# An antibody Fv against an HTH cro/C1-type domain-containing protein

The surface this antibody covers is the exposed face of one helix, the loop that follows it, and the edges of neighbouring helices. It belongs to an HTH cro/C1-type domain-containing protein, of which our sequence may be a single domain. Every structure and binding outcome here is computed rather than measured.

Target: MRNKLIDKAIGMVGSQQKLAEICNVKQPSVWAWLHGKKKPSATSAKRIELATNGAIQANKLRPDLHEIFGEV

Starting Fv: VH: EVQLVESGGGLVQPGGSLRLSCAASGFTLRDELIHWVRQAPGKGLEWVAYIEWLFGFISYADSVKGRFTISADTSKNTAYLQMNSLRAEDTAVYYCARLGTLGRKTKSRGYWGQGTLVTVSS VL: DIQMTQSPSSLSASVGDRVTITCRASQSIDGPVAWYQQKPGKAPKLLIYSPSTLQSGVPSRFSGSRSGTDFTLTISSLQPEDFATYYCQQNISFVSTFGQGTKVEIK

Predicted starting complex, target first:
């Protein structure tokens, strides 16, 4: 299933390639996040949060990492 | 409540160094990103740097890269800006601030310190 | 880096006027923008974050909007306390940039 938060982050930064550069990963990783094949790492989730000025929150990208990002 | 207090400004000669401090209260620097922003006399706002302590993300404006270093001591809830190789164009009021975009915790959004003046003059 | 070009650099207006200030980003991106008010001798005050969300305690006469790379701050009916300098600001890709400012003066 398409990840709506990743889709929004891509739109905010301009492209999948741009989001990959922001997260210091390869573009196929962003594609995998977008299509629900993989989850972004804790570090990537935080980079996305910072690059989007909090519009895309790390605790929503990774709700399973409650100990790191806290609850919503 | 939320408060930011800058200190460490003063008069320094070109090529000199200063360390600014930003003491935070009402939120923790562990959880929230902190910025340095400067304003030269009669001029607009210029972003300088930020630090996100938990993951170690740091960013600098091109005008200060290689000369300025931002850091934080979360045990003291204080951020620092080490300014080396100072130039006349670095003369400004330096603010620490929580800018208008935030991570998960938003109660400290938009808070600025009162600023500390750095004057670089022969 | 993304550059923010703010216009006008200054304007004169009367109490009750509708005032519009524009920031243009150098690239077409859907990024958050903030607006700040600064009075002489004071630190800036956050008015709007994201393109249109008012900070708590900010009067409803302030509004923000976006069209493409243009971001607009509007004051629907200027009040005496609104004479100040206004700055836009954007963070994207770990870089923050301010517009050069717009000084709003009494006519």

Binder residues carry H: or L: for the heavy or light chain, and target residues have no prefix. Numbering is sequential along each chain. Each variant is built on, and compared with, the incumbent, the best design so far.

## H:L33E + H:F55Y

H:L33, in CDR-H1, rests on L50, while H:F55, in CDR-H2, lies against A42, T43, K46, I68 and F69. What this pair does to predicted binding is weaken it greatly, so the starting design stays. The variant has no reliable placement on the target. Both mutations add polarity to greasy contacts, but we cannot yet apportion blame.

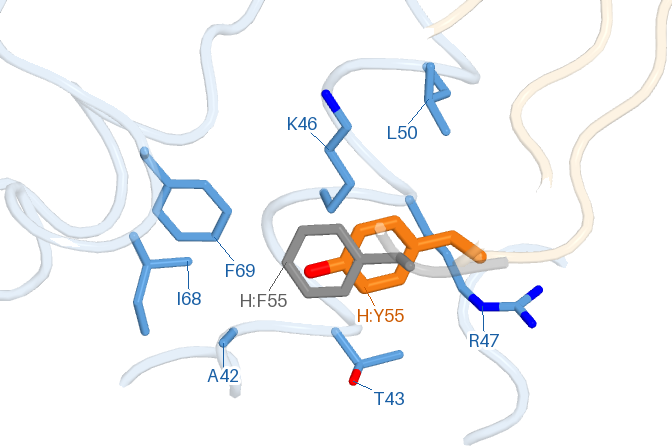
H:F55Y beside A42, T43, K46, I68 and F69, with the old side chain gray, the new one orange and target residues blue. Throughout, dashed lines are the polar contacts of just the one model drawn; some don't hold up in repeat predictions, and the text doesn't count them.

## H:G56R + L:I29L

H:G56 has no consistent contact with the target, and L:I29 only grazes M12. In the prediction this variant matches the incumbent, and it is not kept. The arginine finds no partner and the leucine still just brushes M12, so both positions seem peripheral. Elsewhere, H:R104 pairs with E49 but also approaches the positive charge of K46.

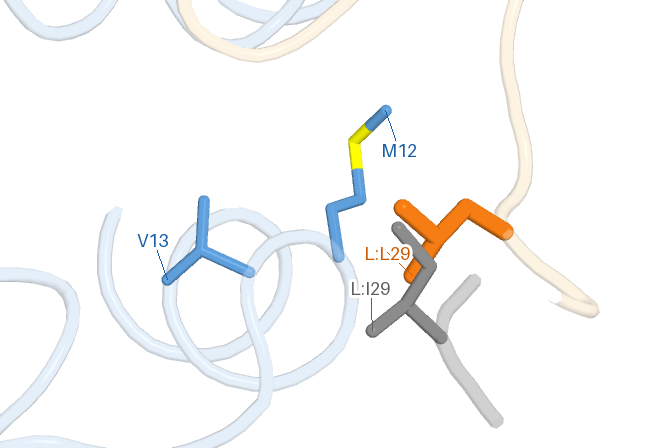
L:I29L near M12 and V13.

## L:I92F + L:S93L

These CDR-L3 neighbours each make only glancing contact with A51. The predicted effect on binding is strongly favorable, and the variant becomes the incumbent.

L:F92 spreads over M12, A51 and T52, and L:L93 forms a backbone-to-backbone hydrogen bond with A51. H:L102 also settles on G54 and L:D30 on M12, though L:N91 loses its backbone hydrogen bond to N53. Covering a nonpolar patch while satisfying the helix's backbone plausibly explains the gain, but neither mutation is tested alone.

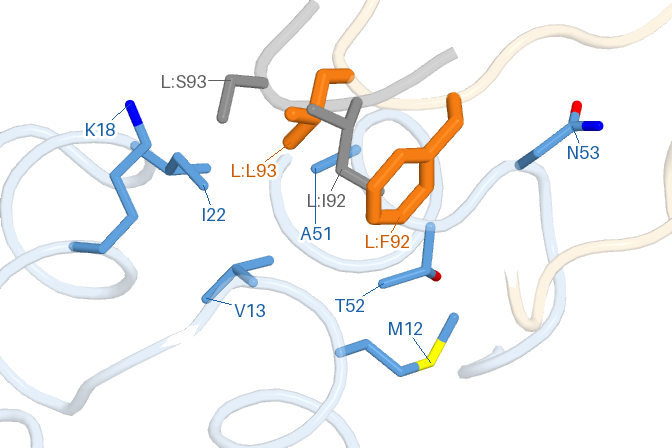
L:I92F + L:S93L with M12, V13, A51, T52 and N53.

## H:G103D + L:Q90G

H:G103, in CDR-H3, skims Q57, and L:Q90 has no regular target contact. With both mutated, predicted association is disfavored relative to the incumbent, which stays.

Neither new residue engages the target. H:R104 gains E49 and L:N91 recovers its bond to N53, but H:E52 leaves L50, H:L102 leaves G54 and L:F92 leaves M12. Removing one glycine and introducing another may reshape the loops.

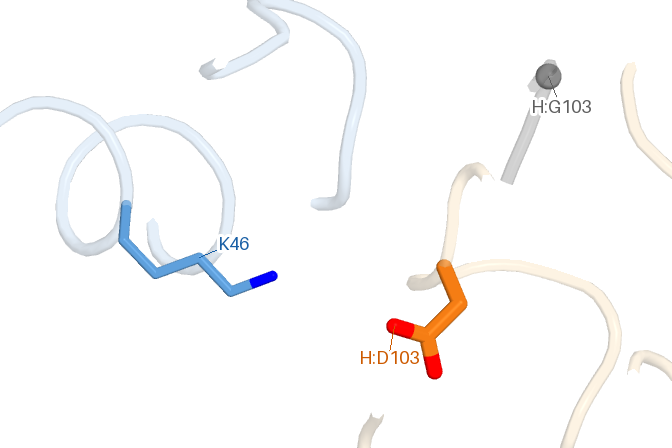
H:G103D near K46, with the old binder laid onto the new pose.

## L:N91G

L:N91 sits against N53. For the glycine variant we'd expect stronger binding than the incumbent's, and it takes over. L:G91 only brushes L50 and N53, so added contact is not the explanation. Perhaps glycine relieves crowding or lets CDR-L3 adopt a more comfortable backbone.

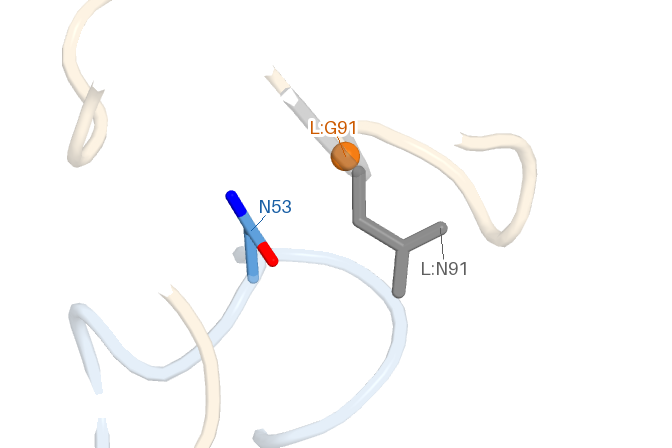
L:N91G beside N53.

## H:F55Y

Now the tyrosine comes alone, replacing the ring that spans A42, T43, K46, I68 and F69. Predicted affinity declines, and phenylalanine stays. H:Y55 holds A42, T43 and K46 but lets go of I68 and F69. A hydroxyl is costly to bury without a hydrogen-bond partner, which may be the trouble in this hydrophobic corner.

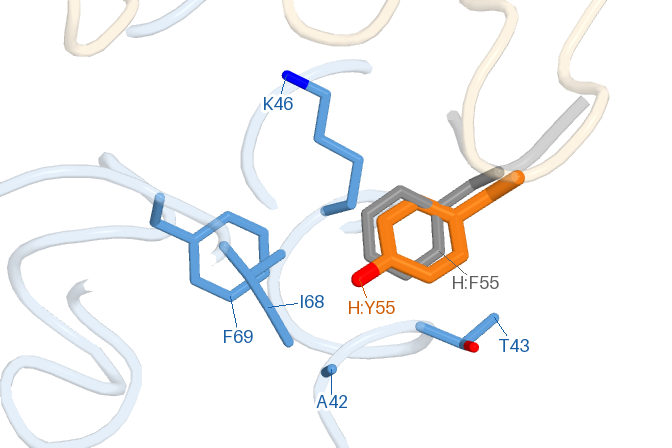
H:F55Y with A42, T43, K46, I68 and F69.

## H:T101S

H:T101, in CDR-H3, leans on N53. Trimming its methyl group leaves predicted binding as it is, and the mutation is not adopted. Serine hydrogen-bonds to N53, including through its backbone, but such bonds may do little more than replace those to water.

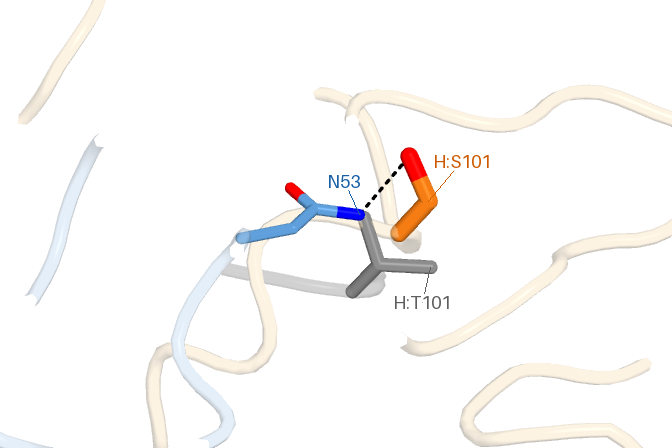
H:T101S beside N53.

## H:R104N + L:D30E

H:R104 contacts N59 and F69 and hydrogen-bonds to the F69 backbone, though it lies close to the like-charged K46. L:D30, in CDR-L1, touches M12. The pair is computed to run level with the incumbent and is set aside.

H:N104 merely skirts K46, E49, Q57 and F69, while L:E30 keeps M12. Relief from charge repulsion may offset the arginine's lost contacts.

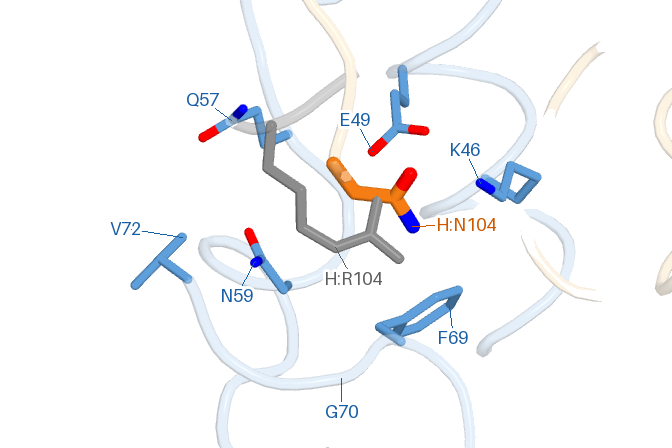
H:R104N with K46, E49, Q57, N59 and F69.

## H:L33E

This time the leucine resting on L50 is mutated by itself. The modelled effect on binding is unfavorable, so leucine remains. H:E33 makes a salt bridge with K46 in place of the L50 contact, and H:R104 comes off N59. An ion pair with a flexible surface lysine is apparently poor compensation for leucine against leucine.

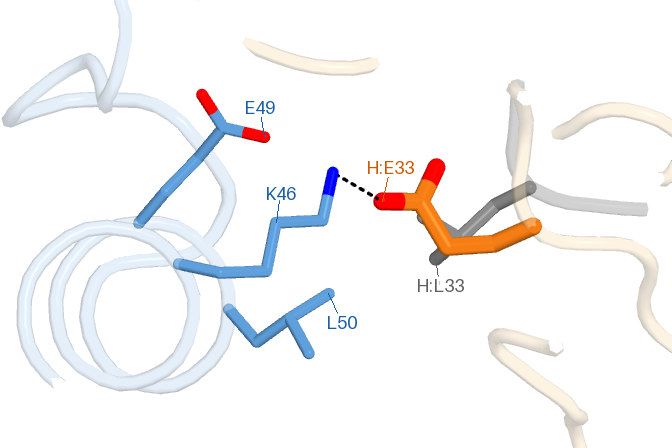
H:L33E with K46, E49 and L50.

## H:E52H + L:G91S

H:E52, in CDR-H2, lies along K46, and L:G91 is lightly in touch with L50 and N53. The incumbent's predicted association is favored over this variant's, so neither mutation is kept.

H:H52 still meets K46, L:S91 presses on N53, and L:D30 gains a salt bridge with K8, but L:F92 loses V13 and A51. A side chain at L:91 may displace the neighbouring ring, or the missing negative charge beside K46 may matter; the pair cannot separate these.

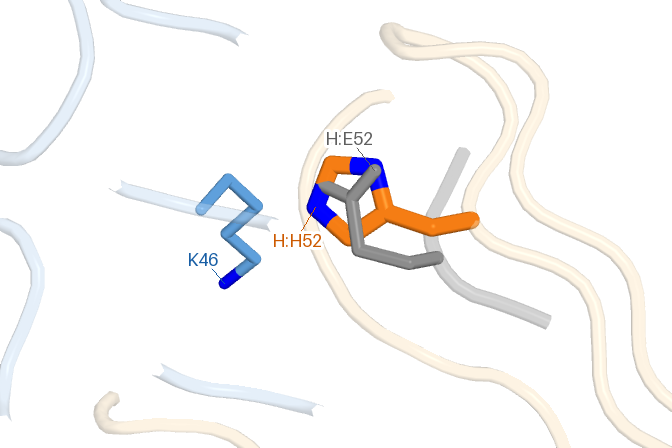
H:E52H beside K46.

## H:L102T

H:L102 lies over G54 in the target's loop. For the threonine variant we'd expect binding on par with the incumbent's, and the incumbent stands. H:T102 only skims N53 and G54, suggesting that the leucine's contact is worth little.

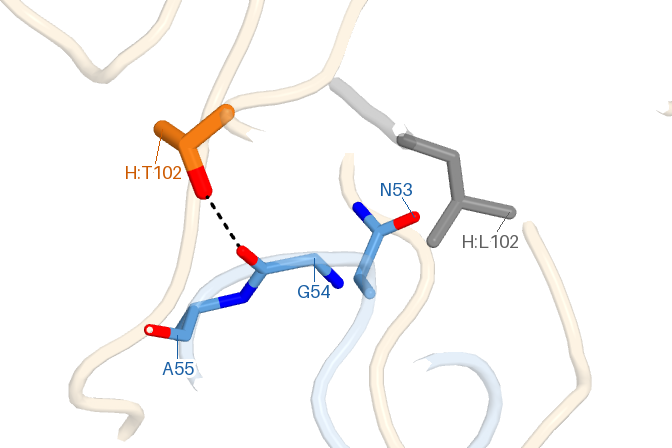
H:L102T near N53, G54 and A55, with the old binder laid onto the new pose.

## L:F92W + L:F94L

L:F92 covers M12, V13, A51 and T52, while L:F94 nestles among I22, R47, L50 and A51. Predicted affinity falls sharply, and both phenylalanines stay.

L:W92 retains only M12 and T52, and L:L94 only L50 and A51; H:R104 gains contact with E49. Tryptophan may be too bulky and leucine too short for these sites, though either could account for most of the loss.

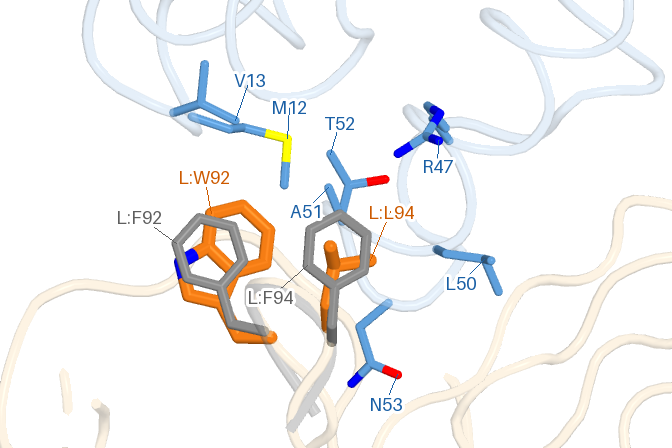
L:F92W + L:F94L with M12, V13, R47, L50, A51 and T52.

## H:L102A + L:P32Q

H:L102 rests on G54, and L:P32, in CDR-L1, sits against N53 with a backbone hydrogen bond to it. Together these mutations strengthen predicted binding, giving a new incumbent.

H:A102 just grazes N53 and G54. L:Q32 gives up the hydrogen bond but extends across N53 to A55, and L:D30 picks up T52. Glutamine's reach along the loop is a plausible cause, especially as shrinking H:102 to threonine was neutral, but its contribution is not isolated.

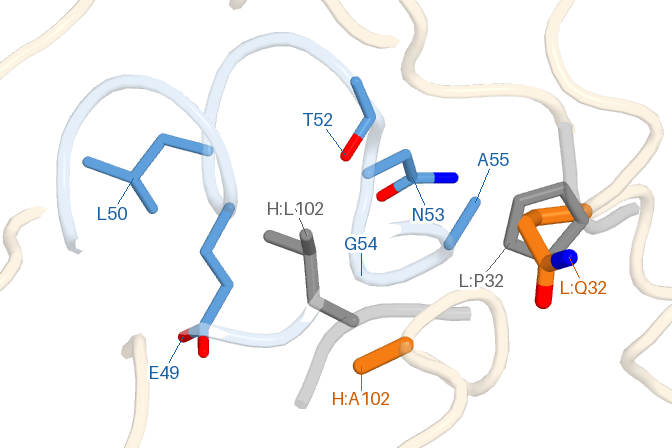
L:P32Q + H:L102A with T52, N53, G54 and A55.

## H:F55Y on the updated incumbent

H:F55 still touches A42, T43, K46, I68 and F69. The tyrosine variant underperforms the incumbent in the prediction and is dropped. Again the ring loses I68 and F69, so the changes around the target's loop do not seem to alter this site's preference.

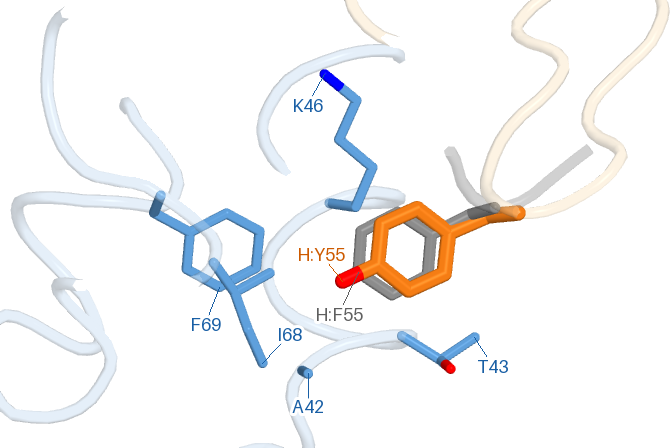
H:F55Y among A42, T43, K46, I68 and F69.

## H:F55Y + H:G103V

The same substitution at that hydrophobic corner is now combined with valine for H:G103, which lightly touches G54 and Q57. The computed effect on binding is strongly unfavorable, and the incumbent holds.

H:V103 contacts E49, L50, N53 and G54, while H:E52 gains L50 and H:R104 gains E49. Across the interface, L:D30 loses T52, L:Q32 loses A55 and L:F92 loses V13. Here H:Y55 keeps I68 and F69, so losing them need not be tyrosine's only cost; an unsatisfied hydroxyl remains a possible explanation.

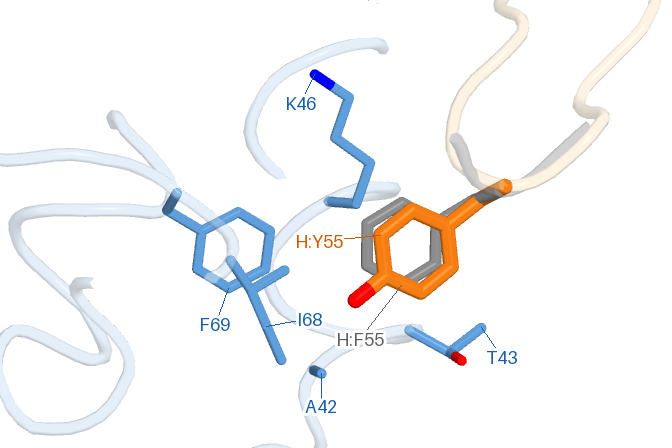
H:F55Y alongside A42, T43, K46, I68 and F69.

## H:G103V

Here only the glycine near G54 and Q57 changes. Predicted association is disfavored, though less than with the tyrosine added, and glycine stays.

Valine again contacts E49, L50, N53 and G54, with the same heavy-chain gains and light-chain losses, although L:D30 now hydrogen-bonds to N53. It probably acts as a wedge, shifting the light chain off its preferred seat. That would also fit the disruption seen with the aspartate-containing variant.

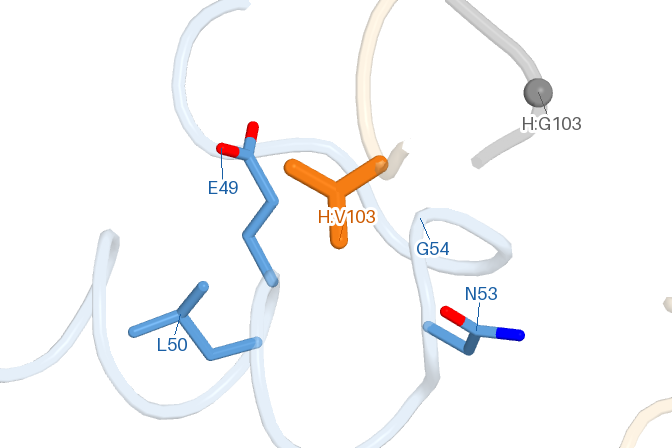
H:G103V with E49, L50, N53 and G54, with the old binder laid onto the new pose.

## What this target wants from a binder

The best design carries L:I92F + L:S93L, L:N91G and H:L102A + L:P32Q. Its interface is confidently modelled, and it is predicted to bind far better than the starting Fv.

Final Fv: VH: EVQLVESGGGLVQPGGSLRLSCAASGFTLRDELIHWVRQAPGKGLEWVAYIEWLFGFISYADSVKGRFTISADTSKNTAYLQMNSLRAEDTAVYYCARLGTAGRKTKSRGYWGQGTLVTVSS VL: DIQMTQSPSSLSASVGDRVTITCRASQSIDGQVAWYQQKPGKAPKLLIYSPSTLQSGVPSRFSGSRSGTDFTLTISSLQPEDFATYYCQQGFLFVSTFGQGTKVEIK

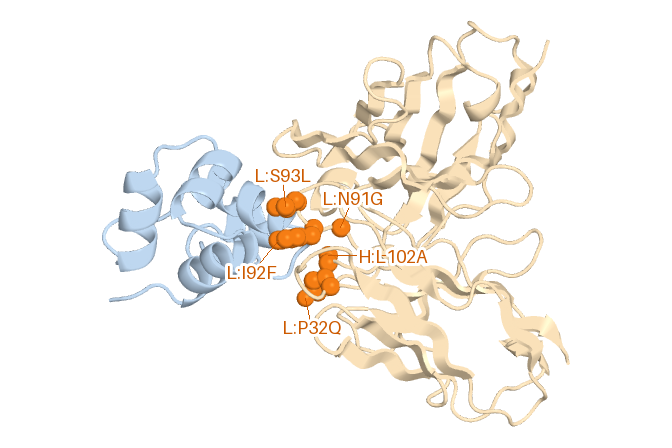
The final complex, with the target pale blue, the binder pale orange and side chains that differ from the start as orange spheres.

The predictions favor hydrophobic coverage along the central helix. Phenylalanine suits H:55, reaching toward I68 and F69, and leucine suits H:33 against L50. H:F57 also covers T43, K46, R47 and L50, though it was never varied. In CDR-L3 they favor phenylalanines at L:92 and L:94, flanking the L:L93 backbone hydrogen bond to A51.

Around the N53 loop they favor glycine at L:91 and H:103, and glutamine at L:32 together with alanine at H:102. H:101, H:102 and H:104 appear tolerant of the smaller residues tried.

The things to avoid, by these predictions, are a hydroxyl on the H:55 ring, a negative charge at H:33, bulk at H:103, and resizing both CDR-L3 rings. A new salt bridge or extra contact does not promise improvement when it costs hydrophobic packing elsewhere.